Designing a minibinder for a helix and loop site on a tetratricopeptide repeat protein

A binder for this site has to meet two kinds of chemistry with one small surface. Helices on the target present aromatic and aliphatic side chains, while a neighbouring loop exposes backbone polar groups among charges of both signs. Covering the nonpolar groups releases ordered water, but covering the polar ones costs hydrogen bonds that must be replaced. The target is a tetratricopeptide repeat-containing protein from Prevotella communis, and the binder is a helical minibinder of 64 residues.

Target sequence: MASIYYIDRIGKYQLACQCAEYAYNMEPDDDLNVYTYACSLYYVGRLDESLSLFLKISSKDINAIAYGEHGEGILYAKALINDSIYMMGVICQDKHQYNEAKEHFMKHLANRRRGQFSDFTKKQVMSHITSITKK

Starting binder sequence: MSEAERELRLRVLERAREILEEAKRELFELAERAPNPVKARWERVGYVNGAIDDVDEAIDRVRR

Every structure here is computed, and every gain, loss or neutral effect is an estimate, with nothing measured. Each candidate is made from the working design, meaning the highest-ranked sequence up to that point, and is compared with it. Edits always refer to the binder, which faces the target mainly with its second helix.

The first candidate carries D53S. Asp53, in the second helix, forms a salt bridge with target Arg112 and lies against target Lys122, hydrogen bonding to its backbone. The predicted effect is strongly negative. No reliable bound arrangement emerges, probably because the short, neutral serine cannot replace a carboxylate between basic residues.

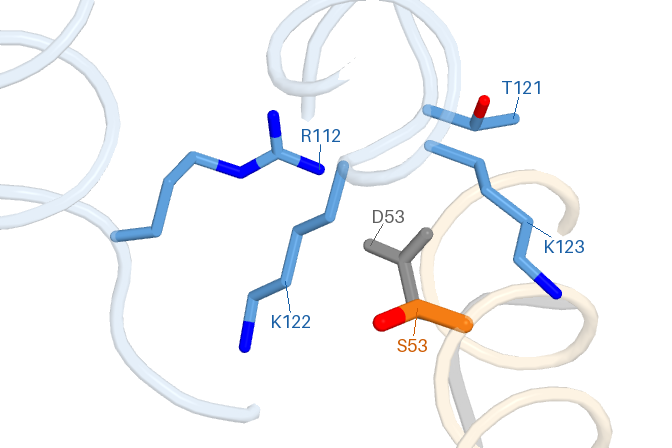
D53S laid onto the earlier design's pose near target Arg112, Thr121, Lys122 and Lys123, with the old side chain gray, the new one orange and target residues blue. The close-ups each come from a single predicted structure, whose polar contacts are dashed; the text goes by what most predictions agree on, which may be fewer bonds.

W42F alters a large aromatic residue in the same helix. Trp42 sits among target Tyr35, Tyr76, Ala79, Leu80, Phe117 and Ser118 and hydrogen bonds to target Asp83. This candidate ranks lower, and its placement on the target is uncertain. Phenylalanine is smaller and lacks the indole NH, either of which could matter in this sequence.

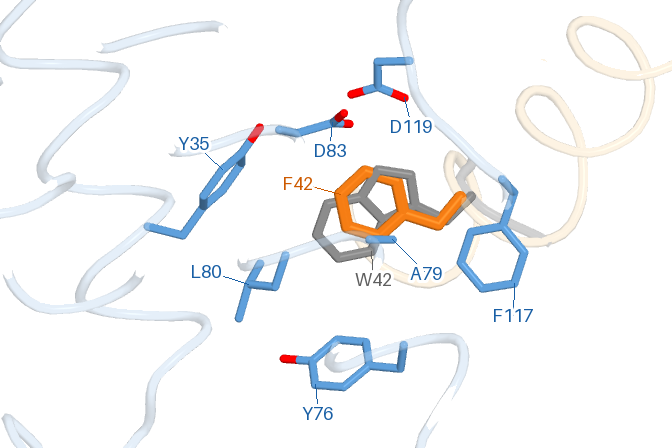
W42F with target Tyr35, Tyr76, Ala79, Leu80, Asp83, Phe117 and Asp119.

Further along the helix, D56Q replaces an aspartate that rests against target Lys123. The edit is expected to hurt considerably. The model cannot place this variant with confidence. Although Asp56 makes no salt bridge, its negative charge may suit the basic surroundings better than a longer, neutral amide.

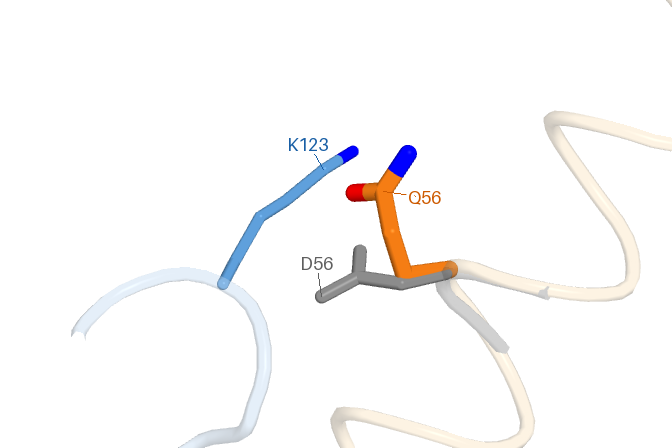
D56Q laid onto the earlier design's pose beside target Lys123.

Y47T exchanges a second-helix tyrosine, which leans on target Phe117, for a small branched residue. The candidate ranks higher and becomes the working design. Thr47 only grazes Phe117, so added contact does not explain the gain. Possibly the tyrosine ring crowds the target loop.

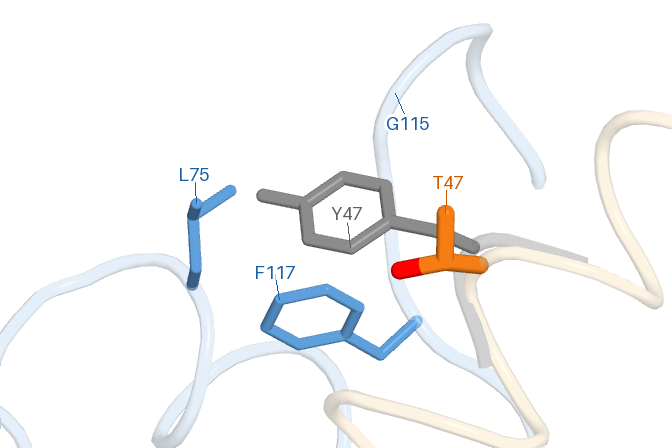
Y47T with target Leu75, Gly115 and Phe117.

W42L puts an aliphatic side chain in place of Trp42, which now contacts target Leu32, Tyr35, Ala79, Leu80, Phe117 and Ser118 and still bonds to Asp83. Here the predicted effect is negative. Leu42 makes only glancing contact with target Leu80, Asp83, Phe117 and Asp119, although binder Asn49 picks up target Phe120. Leucine seems to fill the pocket poorly.

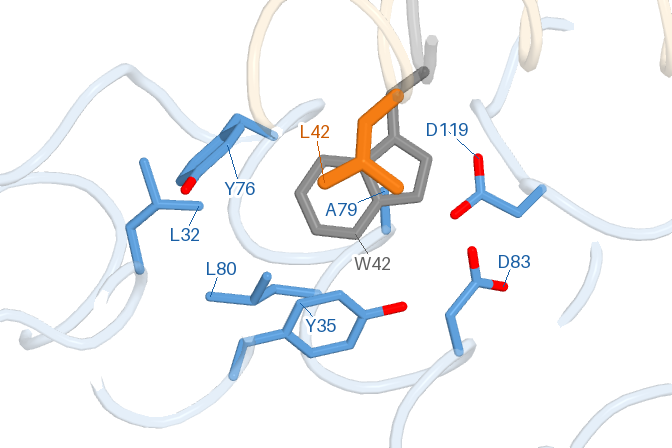
W42L with target Leu32, Tyr35, Tyr76, Ala79, Leu80, Asp83 and Asp119.

G50N adds a side chain at a second-helix glycine that has no consistent contact with the target. This is expected to help, and the edit joins Y47T in the working design. Asn50 hydrogen bonds to the backbone of target Gln116. The likely benefit is a partner for an exposed loop peptide group, and removing glycine may also steady the helix.

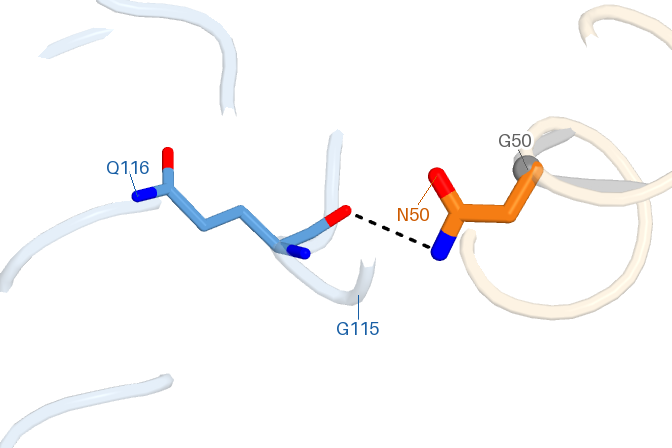
G50N with target Gly115 and Gln116.

In R41Q, glutamine replaces the second-helix arginine that forms a salt bridge with target Asp119. The candidate ranks far lower. It has no dependable docked structure, which suggests that a neutral amide is a poor substitute for the ion pair.

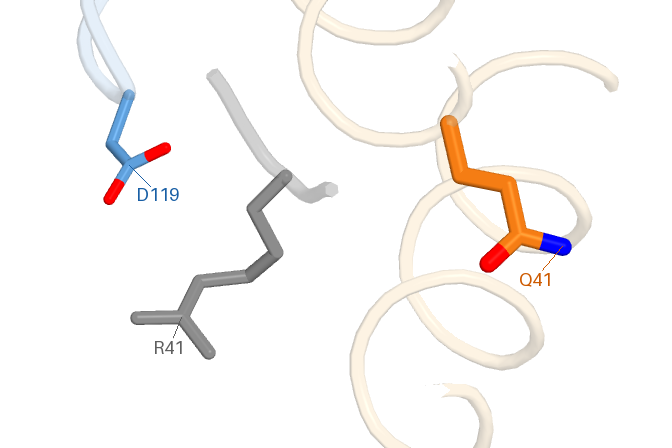
R41Q laid onto the earlier design's pose beside target Asp119.

R64A trims the binder's C-terminal residue, which lies beyond the helix and has no lasting target contact. The ranking is essentially unchanged, and the edit is not kept. Ala64 is equally uninvolved, as fits a position outside the interface, though binder Trp42 loses contact with target Leu32.

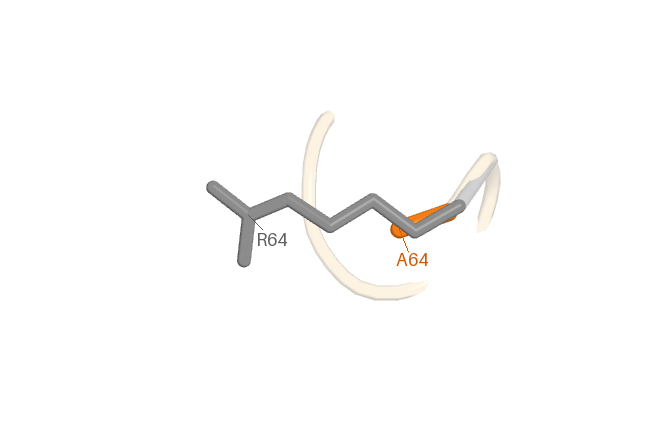
R64A, with no target residue close enough to be drawn.

R41H offers histidine in place of the arginine paired with target Asp119. The predicted effect is large and negative. His41 hydrogen bonds to Asp119, but the salt bridge is gone. So are the contacts of binder Val38 with target Tyr35 and binder Lys39 with target Leu32, and the bridge from binder Asp60 to target Lys123. A shorter, mostly neutral side chain apparently cannot hold the same register.

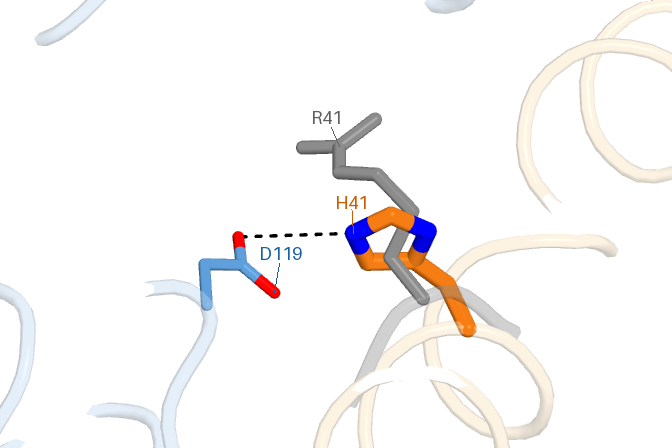
R41H with target Asp119.

K24Y lies in the first helix, where Lys24 just brushes target Thr121 and Gln124. This candidate falls far below the working design in rank, and no convincing complex is found. Such light contacts do not explain the result, though the ring's bulk or the lost charge might contribute.

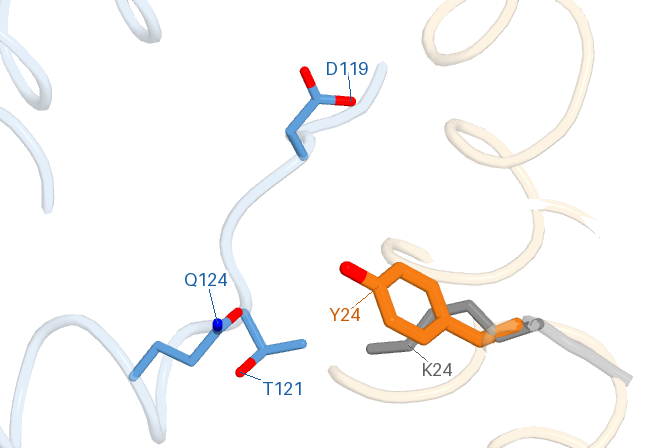
K24Y with target Asp119, Thr121 and Gln124.

W42M substitutes a flexible thioether for the indole that spans the target's nonpolar pocket and bonds to Asp83. It is expected to hurt a great deal. Met42 touches target Tyr35, Tyr76, Ala79 and Leu80 but lacks tryptophan's contacts with Leu32, Asp83, Phe117 and Ser118, and binder Lys39 also leaves Leu32. Hydrophobicity alone seems insufficient without a broad ring that reaches the loop.

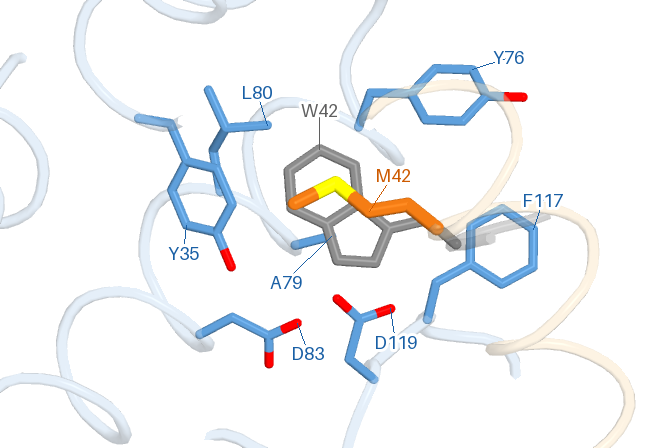
W42M with target Tyr35, Tyr76, Ala79, Leu80, Asp83, Phe117 and Asp119.

K39V+N49Y changes two second-helix residues. Lys39 lies along target Leu32, Glu72 and Tyr76 and forms a salt bridge with Glu72, while Asn49 hydrogen bonds to the backbone of target Ser118 and Asp119 and touches Thr121. Together the edits have a strongly negative predicted effect, and the binder's position is unresolved. Losing the ion pair or putting a ring against the loop could each be responsible, and this candidate cannot separate them.

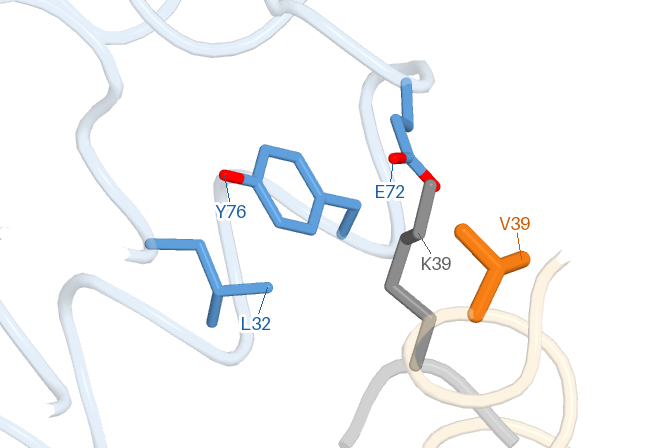
K39V, from K39V+N49Y, with target Leu32, Glu72 and Tyr76.

N50Q lengthens by one methylene the amide that bonds to the backbone of target Gln116. The candidate ranks lower. Gln50 keeps that bond and also lies against target Gly115 and bonds to its backbone, so the contacts do not account for the decline. The longer chain may cost more to immobilise.

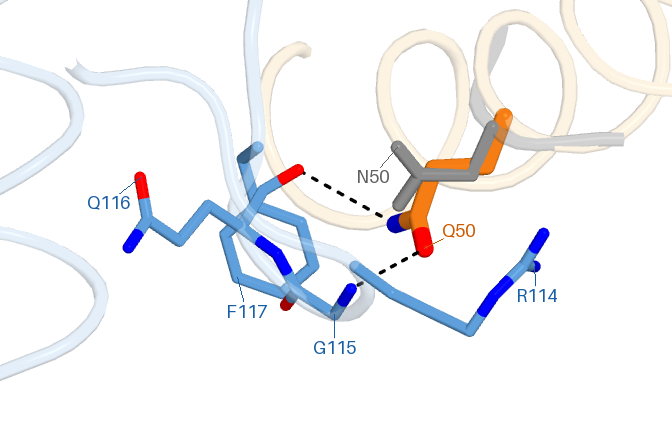
N50Q with target Arg114, Gly115, Gln116 and Phe117.

W42K+D53E replaces both the pocket tryptophan and the aspartate that engages target Arg112 and Lys122. The pair is expected to hurt severely and yields no trustworthy binding geometry. Lysine would bring charge into a largely nonpolar pocket, and glutamate would move the carboxylate outward, but their separate effects are unknown.

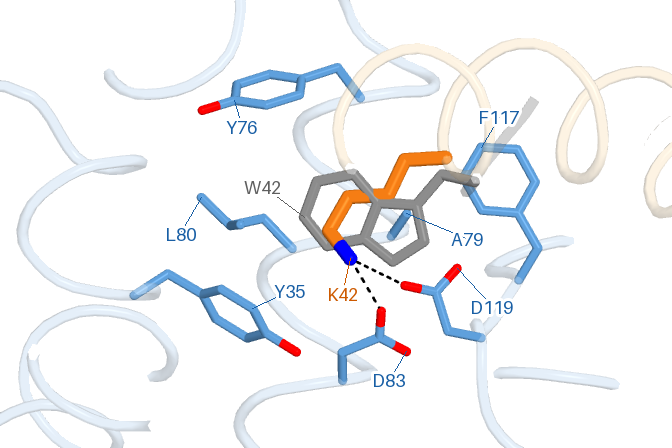
W42K, from W42K+D53E, with target Tyr35, Tyr76, Ala79, Leu80, Asp83, Phe117 and Asp119.

N49F changes only the asparagine that bonds to the backbone of target Ser118 and Asp119 and touches Thr121. It ranks much lower, with no well-defined complex. A phenyl ring cannot supply those hydrogen bonds and is probably too bulky so close to the loop.

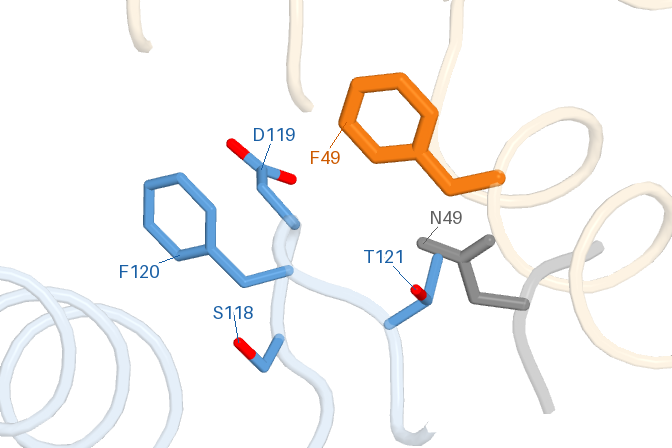
N49F with target Ser118, Asp119, Phe120 and Thr121.

R41W puts an indole where arginine pairs with target Asp119. The predicted effect is sharply negative, and the docking is again uncertain. Glutamine, histidine and tryptophan can all donate hydrogen bonds, so their shared shortcoming is probably the lack of a positive charge on a long side chain.

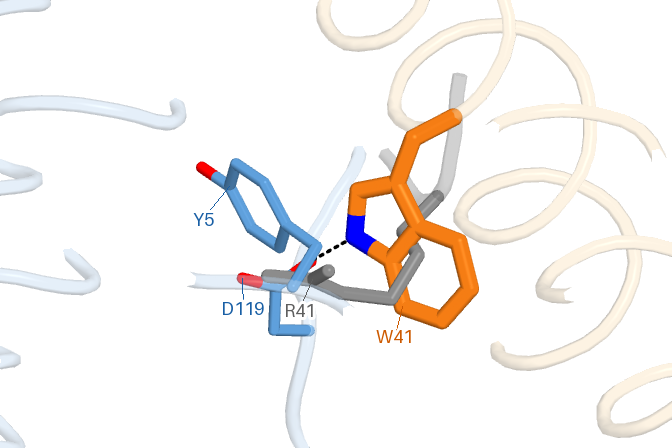
R41W with target Tyr5 and Asp119.

W42F+R44T combines a smaller ring at the pocket, where Trp42 contacts the target's helices and loop and bonds to Asp83, with a change at Arg44, a second-helix residue without steady target contact. The predicted effect is positive, and both edits enter the working design. Phe42 nestles against target Tyr76, Ala79, Leu80, Phe117 and Asp119, while Thr44 stays clear of the target. Binder Asn36 gains contact with target Leu32 as binder Lys39 loses it. The hydrogen bond from binder Glu43 to target Tyr76 and the salt bridge from binder Asp54 to target Arg114 also disappear.

These shifts suggest that the helix settles differently, with no need for the bond to Asp83. W42F alone ranks lower in the starting sequence, but this candidate also contains Y47T and G50N. The difference could come from that background, from R44T or from their combination, so neither new edit can take the credit.

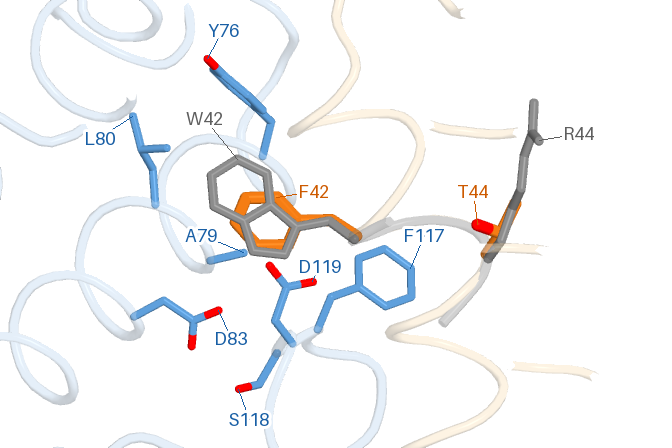
W42F+R44T with target Tyr76, Ala79, Leu80, Asp83, Phe117, Ser118 and Asp119.

F42A removes the ring that contacts target Tyr76, Ala79, Leu80, Phe117 and Asp119. The candidate ranks far lower. Ala42 reaches only Phe117. Binder Asn36 and Val38 gain contact with target Tyr76, and Val38 with Leu80, but this evidently does not compensate for an emptied pocket.

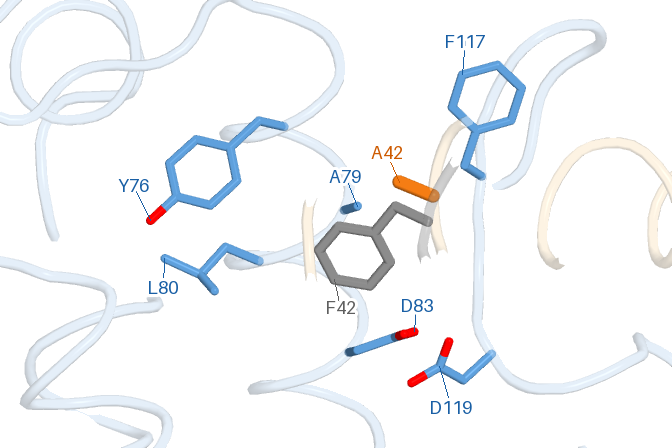
F42A with target Tyr76, Ala79, Leu80, Asp83, Phe117 and Asp119.

N49S shortens the residue that bonds to the backbone of target Ser118 and Asp119 and rests on Thr121. The edit is expected to hurt substantially. Ser49 retains the backbone bonds but loses Thr121, and binder Asn36 leaves target Leu32. Binder Lys24 gains a hydrogen bond to the backbone of target Asp119, binder Arg41 presses against Asp119, and binder Glu43 bonds to target Tyr76 again. Considered with the aromatic replacements, this suggests that the position needs asparagine's size as well as its polarity.

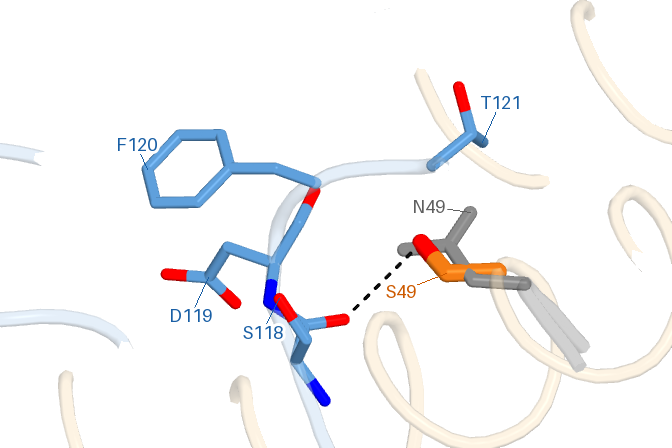
N49S with target Ser118, Asp119, Phe120 and Thr121.

The best design overall is the working design carrying W42F+R44T+Y47T+G50N. It ranks far higher than the starting sequence and its interface is predicted with confidence, although whether it really binds is unknown.

Final binder sequence: MSEAERELRLRVLERAREILEEAKRELFELAERAPNPVKARFETVGTVNNAIDDVDEAIDRVRR

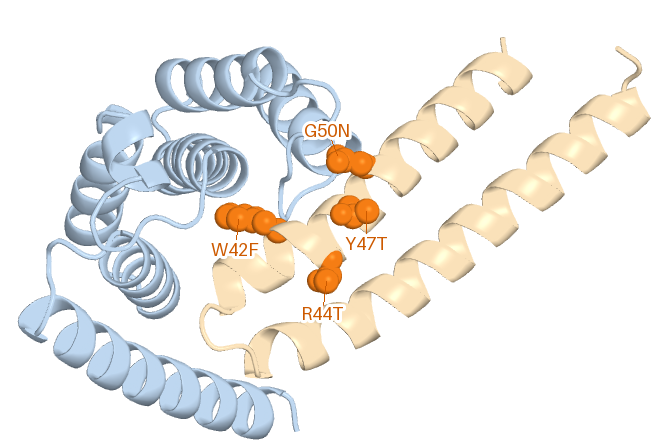
The final complex, with the target pale blue, the binder pale orange and the side chains that differ from the start as orange spheres.

The predictions favor an aromatic anchor at binder position 42, filling the pocket formed by target Tyr76, Ala79, Leu80 and Phe117. Phenylalanine serves in the final sequence and tryptophan in the earlier ones, whereas leucine, methionine and alanine rank lower. Along the target loop they favor compact amides, with binder Asn49 meeting the backbone of Ser118 and Asp119 and binder Asn50 meeting that of Gln116. Nearby, at binder position 47, threonine is preferred to tyrosine.

They also favor complementary charges, with binder Arg41 opposite target Asp119, binder Asp53 at target Arg112 and Lys122, and binder Asp56 beside target Lys123. The final model adds salt bridges from binder Lys39 to target Glu72 and from binder Asp60 to target Lys123, though neither is tested in isolation. The changes to avoid are neutralising binder positions 41, 53 or 56, removing the ring at 42, placing rings at 24 or 49, shortening Asn49 and lengthening Asn50. At this site, matching charge and side-chain size appears to matter more than simply adding contacts.